The target is a T9SS type A sorting domain-containing protein from Aestuariivivens.

Target sequence: MPVEEFILNKTLNIFPNPLRHGNDITVSFGSLITVKASLYSITGKKIFQVNIENQDRKVINLTNLVNGVYMLKIEKGEALVTRKIVIMK

Starting nanobody, numbered sequentially along its chain: EVQLVESGGGLVQAGGSLGLSCSASGLGSNVLYIGWYRQAPGKQREFVARIQDDGSLLYADTVKGRFTISRDNAKNTVYLQMNSLKPEDTAVYYCSSIDIFSRRYWGQGTLVTVSS

Backbone model:
């Protein structure tokens, strides 16, 4: 496992999760980072992608998504980390 | 059950070429990427190349321009064409994939030795 991937996996935090109220989640990296974030359905369909440049966090609006389980992929170069996102409004 | 089986490793002279294959089975539509890593003696496993779920390709800087990754969907096989080989390319090469649930899969590896 690359050192960068290990650090990203340890510092990545997503809240609220589950998303029970409101429409926004925050993806926090703990320090300034440049990454690509992609959200997938549990069937593997890519829903959206966003570039995050030199930020320690990103607010992502999920208004148009139904309740369910989604997977968020974070890429930094060759490093790849995924996280489960649950929408339960 | 996901299975990844590498083949094509062997001994090759510096400057030469070698093609590796990874036969994949049990991969579902939820695969994020499939690709190649390598581990030289006494070193950590390092990324070589991958094919993303959208078909985009990514290469390590150390192999860019010399290695080509490709896929034959009909045969469920991923290839790594290695050209202009150098002694520092000597390593065990592993096929690997990860799915959207963060499950990572590895093959058993195939040894490539590049002699000077």
């Amino acid at each position: 496992m690359p050192v960068e991937e290990f650090i990203l996996n340890k510092t990545l935090n997503i809240f609220p999760n589950p998303l029970r109220h409101g429409n926004d989640i925050t993806v926090s990296f703990g320090s300034l980072i440049t990454v690509k974030a992609s959200l997938y359905s549990i069937t593997g369909k890519k829903i959206f992608q966003v570039n995050i440049e030199n930020q320690d966090r990103k607010v992502i609006n999920l208004t148009n998504l139904v309740n369910g389980v989604y997977m968020l992929k974070i890429e930094k170069g060759e490093a790849l980390v995924t996280r489960k996102i649950v929408i339960m409004k | 059950e996901v299975q990844l089986v590498e083949s094509g490793g062997g001994l090759v002279q510096a400057g030469g070429s070698l093609g590796l294959s990874c036969s994949a089975s049990g991969l579902g539509s939820n695969v994020l990427y499939i690709g190649w890593y390598r581990q030289a003696p006494g070193k950590q496993r390092e990324f070589v190349a991958r094919i993303q779920d959208d078909g985009s390709l990514l290469y390590a800087d150390t192999v860019k321009g010399r290695f080509t990754i490709s896929r034959d969907n009909a045969k469920n096989t991923v290839y790594l064409q290695m050209n202009s080989l150098k002694p520092e390319d000597t390593a065990v090469y592993y096929c690997s994939s990860i799915d959207i649930f963060s499950r990572r899969y590895w093959g058993q590896g195939t040894l490539v030795t590049v002699s000077s």

None of these binders has been made or tested; the structures and the effects on binding are all predictions.

## Serine 102 to alanine

The first mutant changes serine 102 to alanine in the binder's CDR3. Its affinity is estimated to be lower than that of the starting design, which remains the working design.

Ser102 hydrogen-bonds to Thr82, on a strand of the target. Alanine is nearly the same size but has no hydroxyl, so the loss of that bond is the likely cause. The mutant cannot be placed on the target with confidence, however, and its own contacts are unknown.

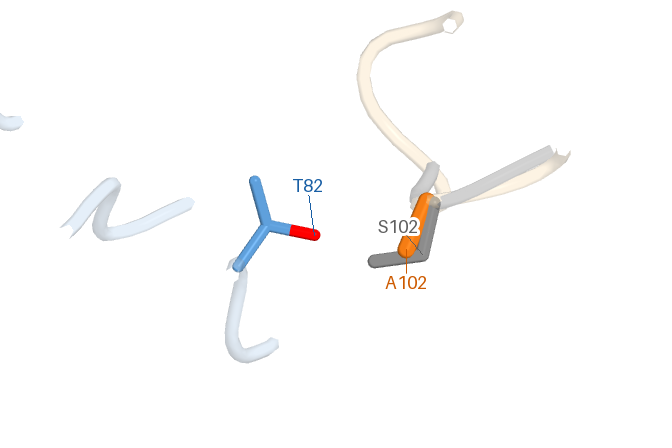
Serine 102 to alanine beside target Thr82, with the old side chain in gray, the new one in orange and the target in blue. Only one of the repeated predictions is pictured each time, with dashes for its possible hydrogen bonds; only those that persist from model to model count as bonds in the text.

## Asparagine 30 to aspartate, valine 31 to threonine

This mutant carries two CDR1 substitutions, asparagine 30 to aspartate and valine 31 to threonine. Together they are predicted to stabilize binding, and the mutant becomes the working design.

Asn30 only grazes the target's Gly44, and Asp30 is similarly peripheral, brushing Thr43 and Gly44. Position 31 makes no lasting contact with either side chain. The clearer change is nearby, where binder Tyr33 gains hydrogen bonds to target Lys73 and Glu75. Both substitutions alter polarity while roughly preserving shape, and they may help by adjusting how the loop sits. Their separate contributions are unknown.

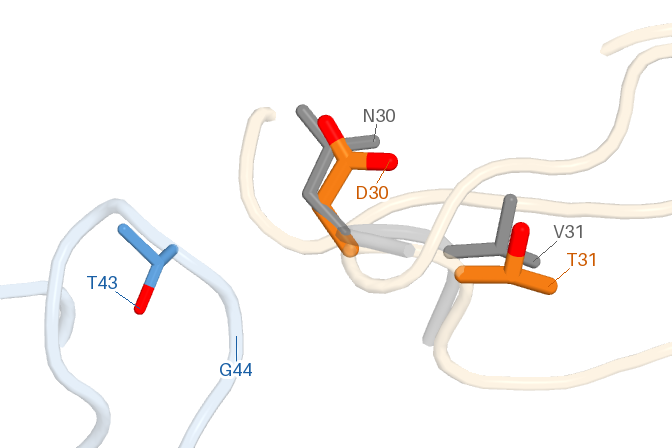
Asparagine 30 to aspartate and valine 31 to threonine, with target Thr43 and Gly44.

## Serine 102 to alanine with the altered CDR1

Serine 102 to alanine is now made in the new working design. The mutant shows poorer predicted binding, and serine is retained.

As before, removing the hydroxyl that bonds to target Thr82 leaves no dependable model of the complex. The same result in two backgrounds strengthens the inference that this small polar group helps hold CDR3 in place.

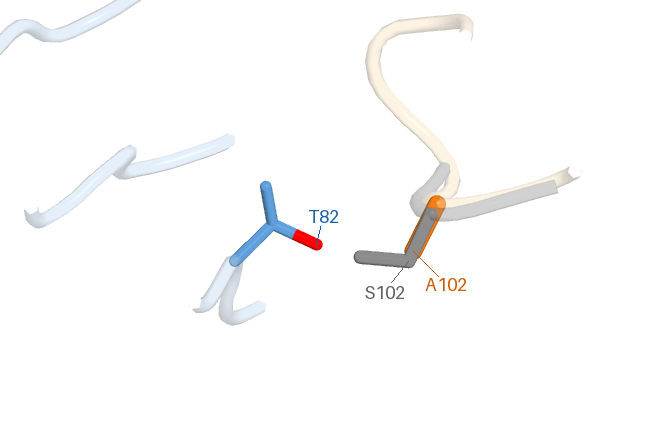
Serine 102 to alanine in the altered CDR1 background, with target Thr82.

## Aspartate 53 to tyrosine

In CDR2, the substitution is aspartate 53 to tyrosine. Set against the working design, the mutant is computed to bind far more weakly, and it is discarded.

Asp53 hydrogen-bonds to the target's Tyr40 and forms salt bridges with its Lys46 and Lys73. A compact carboxylate suits this positively charged patch. Tyrosine can still hydrogen-bond, but it gives up the charge and adds a bulky ring. No reliable pose emerges, so the effects of charge and size cannot be told apart.

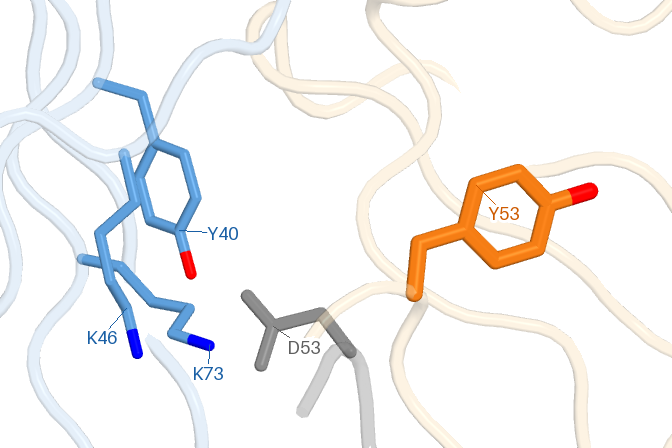
Aspartate 53 to tyrosine, with target Tyr40, Lys46 and Lys73.

## Phenylalanine 101 to leucine

The next mutant changes phenylalanine 101 to leucine in CDR3. It is predicted to bind much worse and is dropped.

Phe101 rests against the target's Met71, whose flexible, sulfur-containing side chain is a good partner for an aromatic ring. Leucine is also hydrophobic, but it is shorter and has no flat face. The mutant's placement is uncertain, though the result suggests that hydrophobicity alone is not enough here.

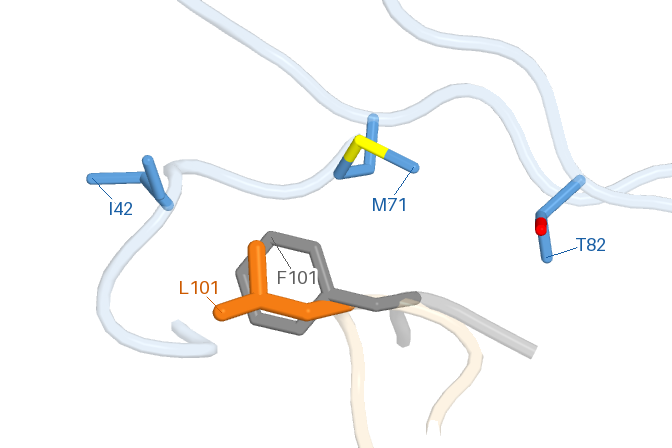
Phenylalanine 101 to leucine, with target Ile42, Met71 and Thr82.

## Leucine 32 to asparagine, isoleucine 100 to glycine

This mutant combines leucine 32 to asparagine in CDR1 with isoleucine 100 to glycine in CDR3. Binding is likely to be far worse, so neither substitution is kept.

Leu32 lies against target Tyr40 and Lys73, whose long hydrocarbon stem offers a nonpolar surface. Ile100 nestles among target Tyr40, Ile42, Gly44 and Met71, while its backbone hydrogen-bonds to Thr82. Asparagine makes the first position polar, and glycine removes the side chain from the second. The complex can no longer be modelled confidently, and either loss of packing could be responsible.

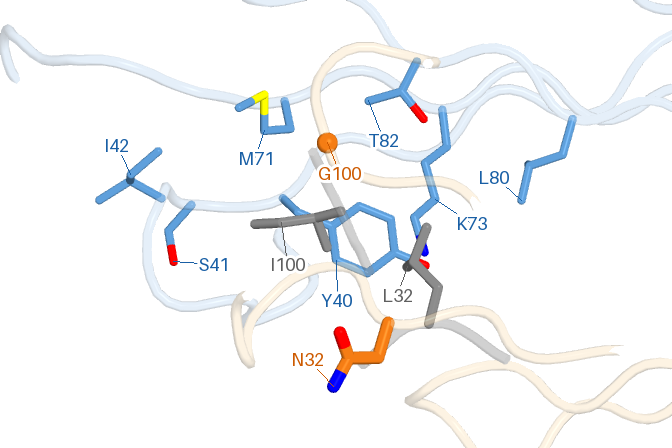
Leucine 32 to asparagine and isoleucine 100 to glycine, with target residues including Tyr40, Ile42, Met71 and Lys73.

## Aspartate 53 to glutamate, leucine 58 to lysine

Two CDR2 substitutions come together here, aspartate 53 to glutamate and leucine 58 to lysine. The estimated affinity falls below that of the working design, which stays unchanged.

Glutamate preserves the charge that Asp53 presents to target Lys46 and Lys73, but its extra methylene may misalign the carboxylate with these residues and with Tyr40. Leu58 packs against target Glu78, and lysine could in principle pair with that acid. Without a trustworthy pose there is no evidence that it does, and the decline cannot be assigned to either substitution.

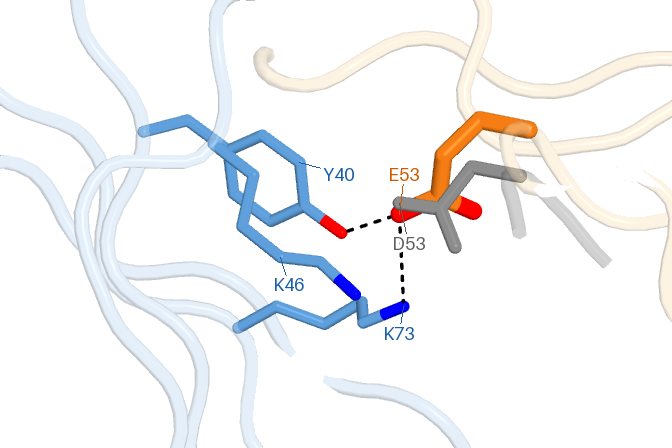
Aspartate 53 to glutamate, with target Tyr40, Lys46 and Lys73.

## Isoleucine 34 to valine, aspartate 99 to asparagine

This mutant pairs isoleucine 34 to valine in CDR1 with aspartate 99 to asparagine in CDR3. The computed effect on binding is stabilizing, and both substitutions enter the working design.

Neither position touches the target consistently, before or after, so the contacts do not explain the gain. Valine trims a methyl group and asparagine removes a negative charge. Either might subtly change how the neighboring contact residues are supported.

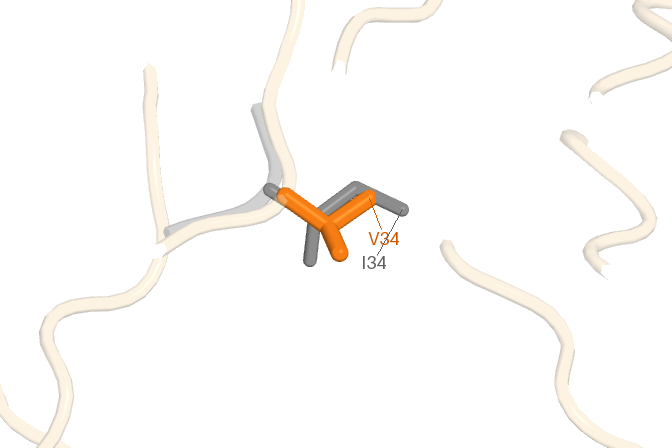
Isoleucine 34 to valine, with no target residue close enough to be drawn.

## Phenylalanine 101 to tyrosine

Changing phenylalanine 101 to tyrosine adds a hydroxyl to this CDR3 ring. The mutant shows weaker predicted binding, and phenylalanine stays.

In the working design, Phe101 now packs against both Ile42 and Met71 of the target. Tyr101 keeps the Met71 contact but exchanges packing on Ile42 for a hydrogen bond to its backbone. Binder Ser102 also gains a backbone hydrogen bond to target Thr82. The new bonds may not repay the lost packing and the cost of drawing a hydroxyl out of water. Taken with the leucine mutant, this points to a preference for a nonpolar aromatic ring.

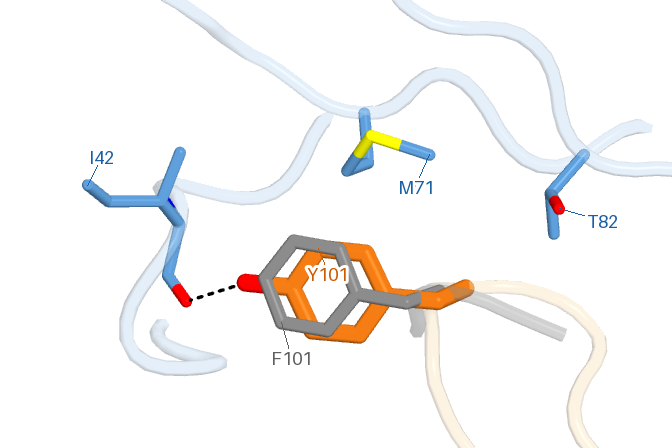
Phenylalanine 101 to tyrosine, with target Ile42, Met71 and Thr82.

## Glutamine 52 to lysine

The substitution here is glutamine 52 to lysine in CDR2. Compared with the working design, the mutant is modelled as the inferior binder and is not carried forward.

Gln52 makes only glancing contact with target Glu75, whereas Lys52 packs against it and forms a salt bridge. The added contact does not account for the decline. One possibility is that a long, flexible cation costs more to immobilize than it returns, particularly beside an acid that already pairs with the binder's Arg50.

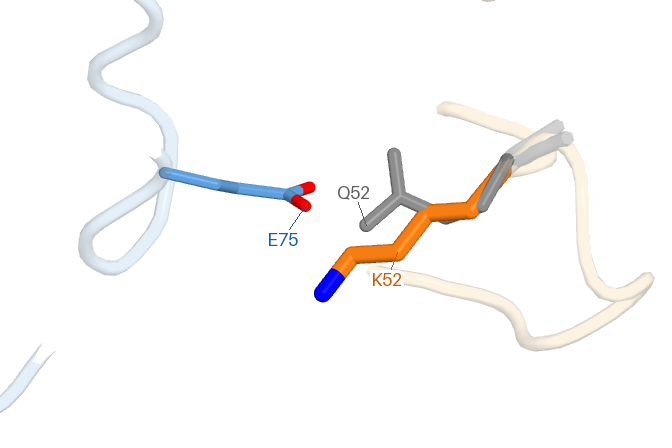
Glutamine 52 to lysine, with target Glu75.

## Leucine 58 to glutamine, isoleucine 100 to leucine

This mutant joins leucine 58 to glutamine in CDR2 with isoleucine 100 to leucine in CDR3. It is expected to bind far worse and is set aside.

Glutamine puts a polar amide where Leu58 meets target Glu78. Leucine at position 100 keeps the volume of isoleucine but moves the branch point, which could spoil the fit against target Tyr40, Ile42 and Met71. No convincing pose is obtained. Since neither position has been varied alone, the loss may stem from one or both.

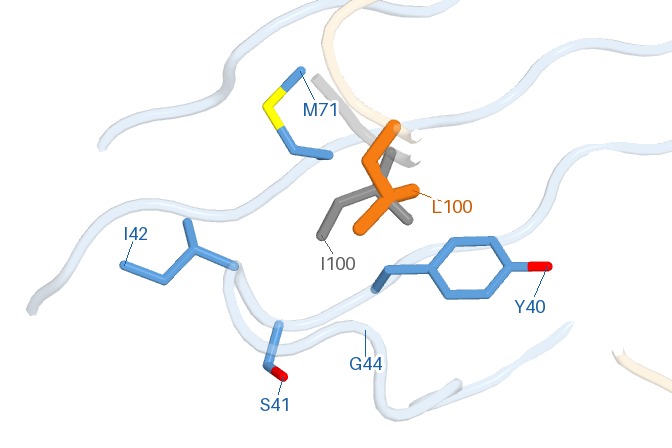
Isoleucine 100 to leucine, with target residues including Tyr40, Ile42 and Met71.

## Aspartate 30 to proline, leucine 32 to tyrosine

In CDR1, aspartate 30 to proline is combined with leucine 32 to tyrosine. The likely result is worse binding, and the working design stands.

Locally, both residues touch more of the target. Pro30 packs against Thr43 and Gly44, which Asp30 only brushes, and Tyr32 reaches Leu80 and Thr82 as well as Tyr40 and Lys73. Elsewhere, binder Ser29 loses its hydrogen bond to the backbone of target Thr43, and binder Phe101 loses its packing on target Met71. The salt bridge with target Lys46 passes from binder Asp53 to Asp54. The rigid proline, the larger ring or both may gain their contacts by displacing more useful ones.

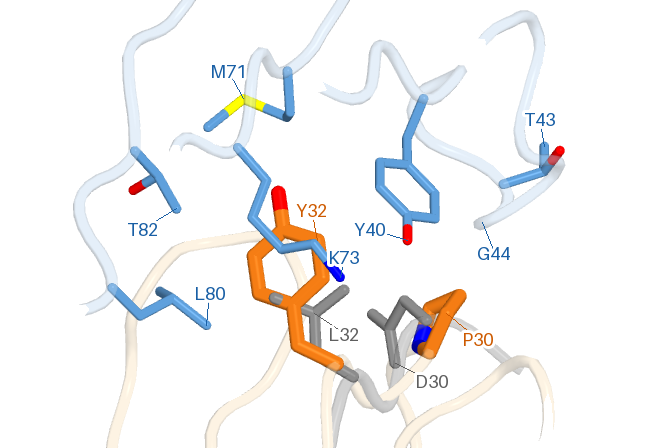
Aspartate 30 to proline and leucine 32 to tyrosine, with target residues including Tyr40, Thr43, Gly44, Lys73, Leu80 and Thr82.

## Leucine 32 to isoleucine

This mutant makes a single CDR1 substitution, leucine 32 to isoleucine. Its estimated affinity is lower than that of the working design, so leucine is kept.

Leu32 spans target Tyr40 and Lys73, but Ile32 retains only the Lys73 contact. Isoleucine branches closer to the backbone, which probably leaves less bulk where the tyrosine ring lies. With size and hydrophobicity essentially unchanged, shape appears to decide the outcome.

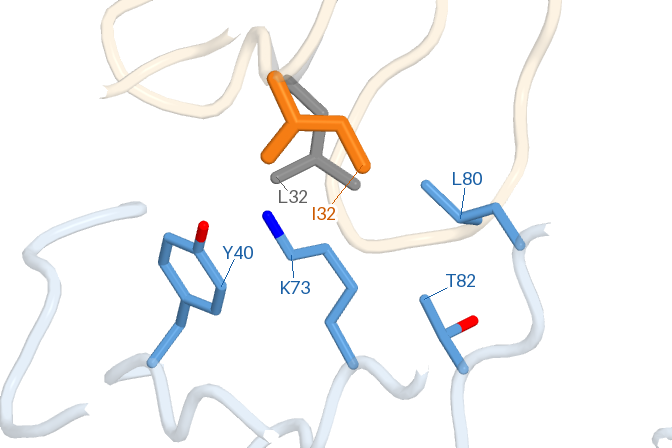
Leucine 32 to isoleucine, with target Tyr40, Lys73, Leu80 and Thr82.

## Glutamine 52 to asparagine

Changing glutamine 52 to asparagine shortens this CDR2 side chain by a methylene. The substitution is predicted to stabilize binding greatly, and the mutant becomes the working design.

Like glutamine, Asn52 scarcely reaches target Glu75. Its neighbor Asp53 gains packing against target Tyr40 and gives up its salt bridge with Lys46. These shifts do not clearly explain so large a gain. A short, neutral amide may favor a better conformation of the CDR2 turn, which would also fit the poorer result with the longer lysine.

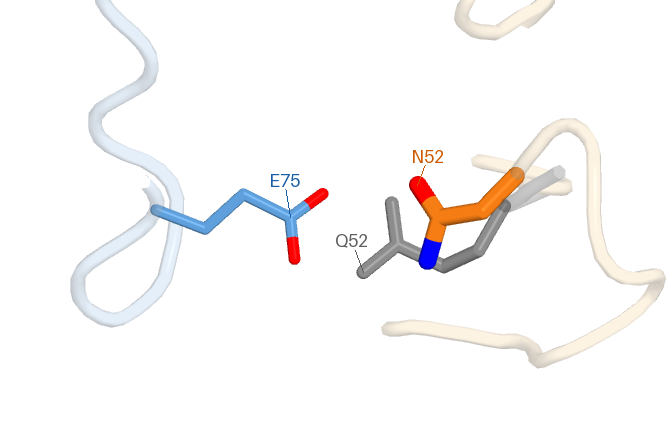
Glutamine 52 to asparagine, with target Glu75.

## Isoleucine 98 to glycine

The substitution in this mutant is isoleucine 98 to glycine, near the base of CDR3. It shows better predicted binding and is adopted as the working design.

Ile98 packs against target Leu80 in the starting design but by now has no persistent contact, and Gly98 makes none either. The differences lie elsewhere. Binder Arg50 gains a hydrogen bond to the backbone of target Gly77, binder Arg104 forms a salt bridge with target Glu5, and binder Leu32 loses a contact with target Leu80. Removing a bulky side chain, or freeing the backbone, may let the nanobody settle in a slightly different position.

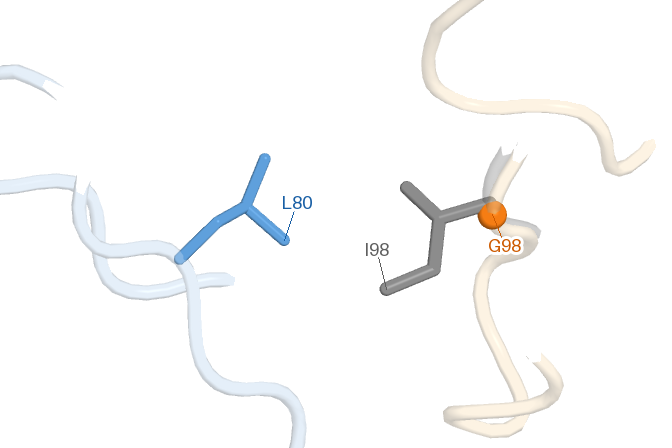
Isoleucine 98 to glycine, with target Leu80.

## Arginine 50 to tyrosine

This mutant changes arginine 50 to tyrosine in CDR2. Against the working design, its computed binding is far inferior, and arginine is retained.

Arg50 forms a salt bridge with target Glu75, hydrogen-bonds to the backbone of Gly77 and Glu78, and packs against Glu78. Its guanidinium group offers a positive charge and hydrogen-bond donors in several directions, well matched to this acidic turn. A neutral tyrosine is unlikely to reproduce that network, and the mutant has no well-defined pose.

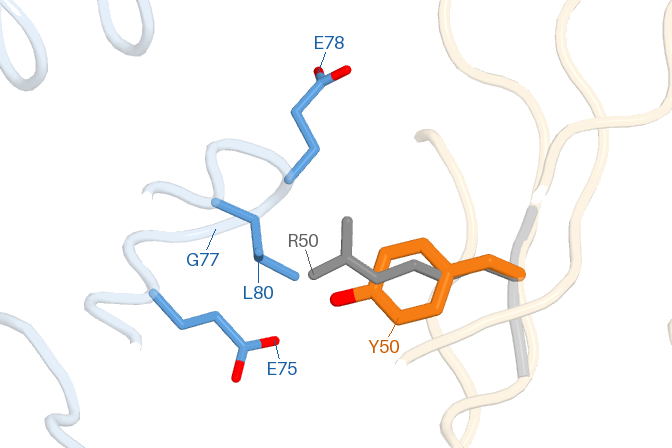
Arginine 50 to tyrosine, with the mutant laid onto the working design's pose beside target Glu75, Gly77, Glu78 and Leu80.

## The resulting design

The best design overall carries Asp30, Thr31, Val34, Asn52, Gly98 and Asn99. It is predicted to bind far better than the starting nanobody, and its interface is modelled with confidence.

Final sequence: EVQLVESGGGLVQAGGSLGLSCSASGLGSDTLYVGWYRQAPGKQREFVARINDDGSLLYADTVKGRFTISRDNAKNTVYLQMNSLKPEDTAVYYCSSGNIFSRRYWGQGTLVTVSS

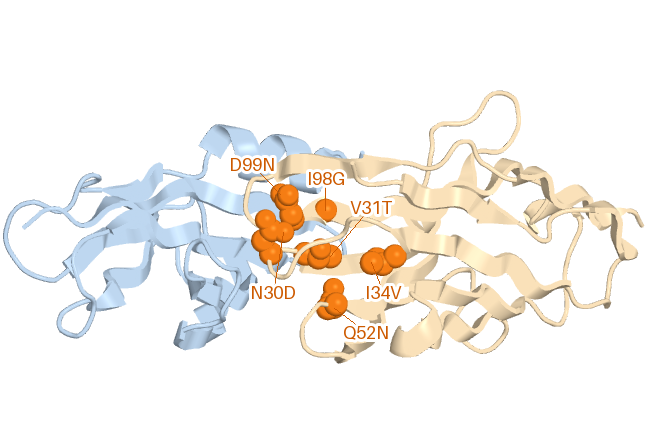
The final complex, with the target in pale blue, the binder in pale orange and the side chains that differ from the start as orange spheres.

## What the target favors

On the target's nonpolar surface, the predictions favor closely fitted shapes: Phe101 against Ile42 and Met71, Ile100 against the same residues and Tyr40, and Leu32 against Tyr40 and Lys73. Around this patch they favor complementary polar groups: Arg50 for the acidic turn from Glu75 to Glu78, Asp53 for Tyr40 and Lys73, and the Ser102 hydroxyl for Thr82. The case for Ile100, and for Leu58 against target Glu78, rests on paired substitutions and is less certain.

Other contacts in the final model are not tested by substitution. Binder Ser29 bonds to target Thr43, Tyr33 and Phe47 pack against Leu80 and Glu78 respectively, and Asp54 and Arg104 pair with Lys46 and Glu5.

The predicted gains all come from positions with little or no direct contact, most clearly a short amide at 52 and glycine at 98. The predictions argue against removing the charge at 50 or 53, the hydroxyl at 102 or the ring at 101, and against even a conservative reshaping of Leu32. They also warn against adding a group simply because it can make a new bond, as Lys52 and Tyr101 each do while lowering the predicted affinity.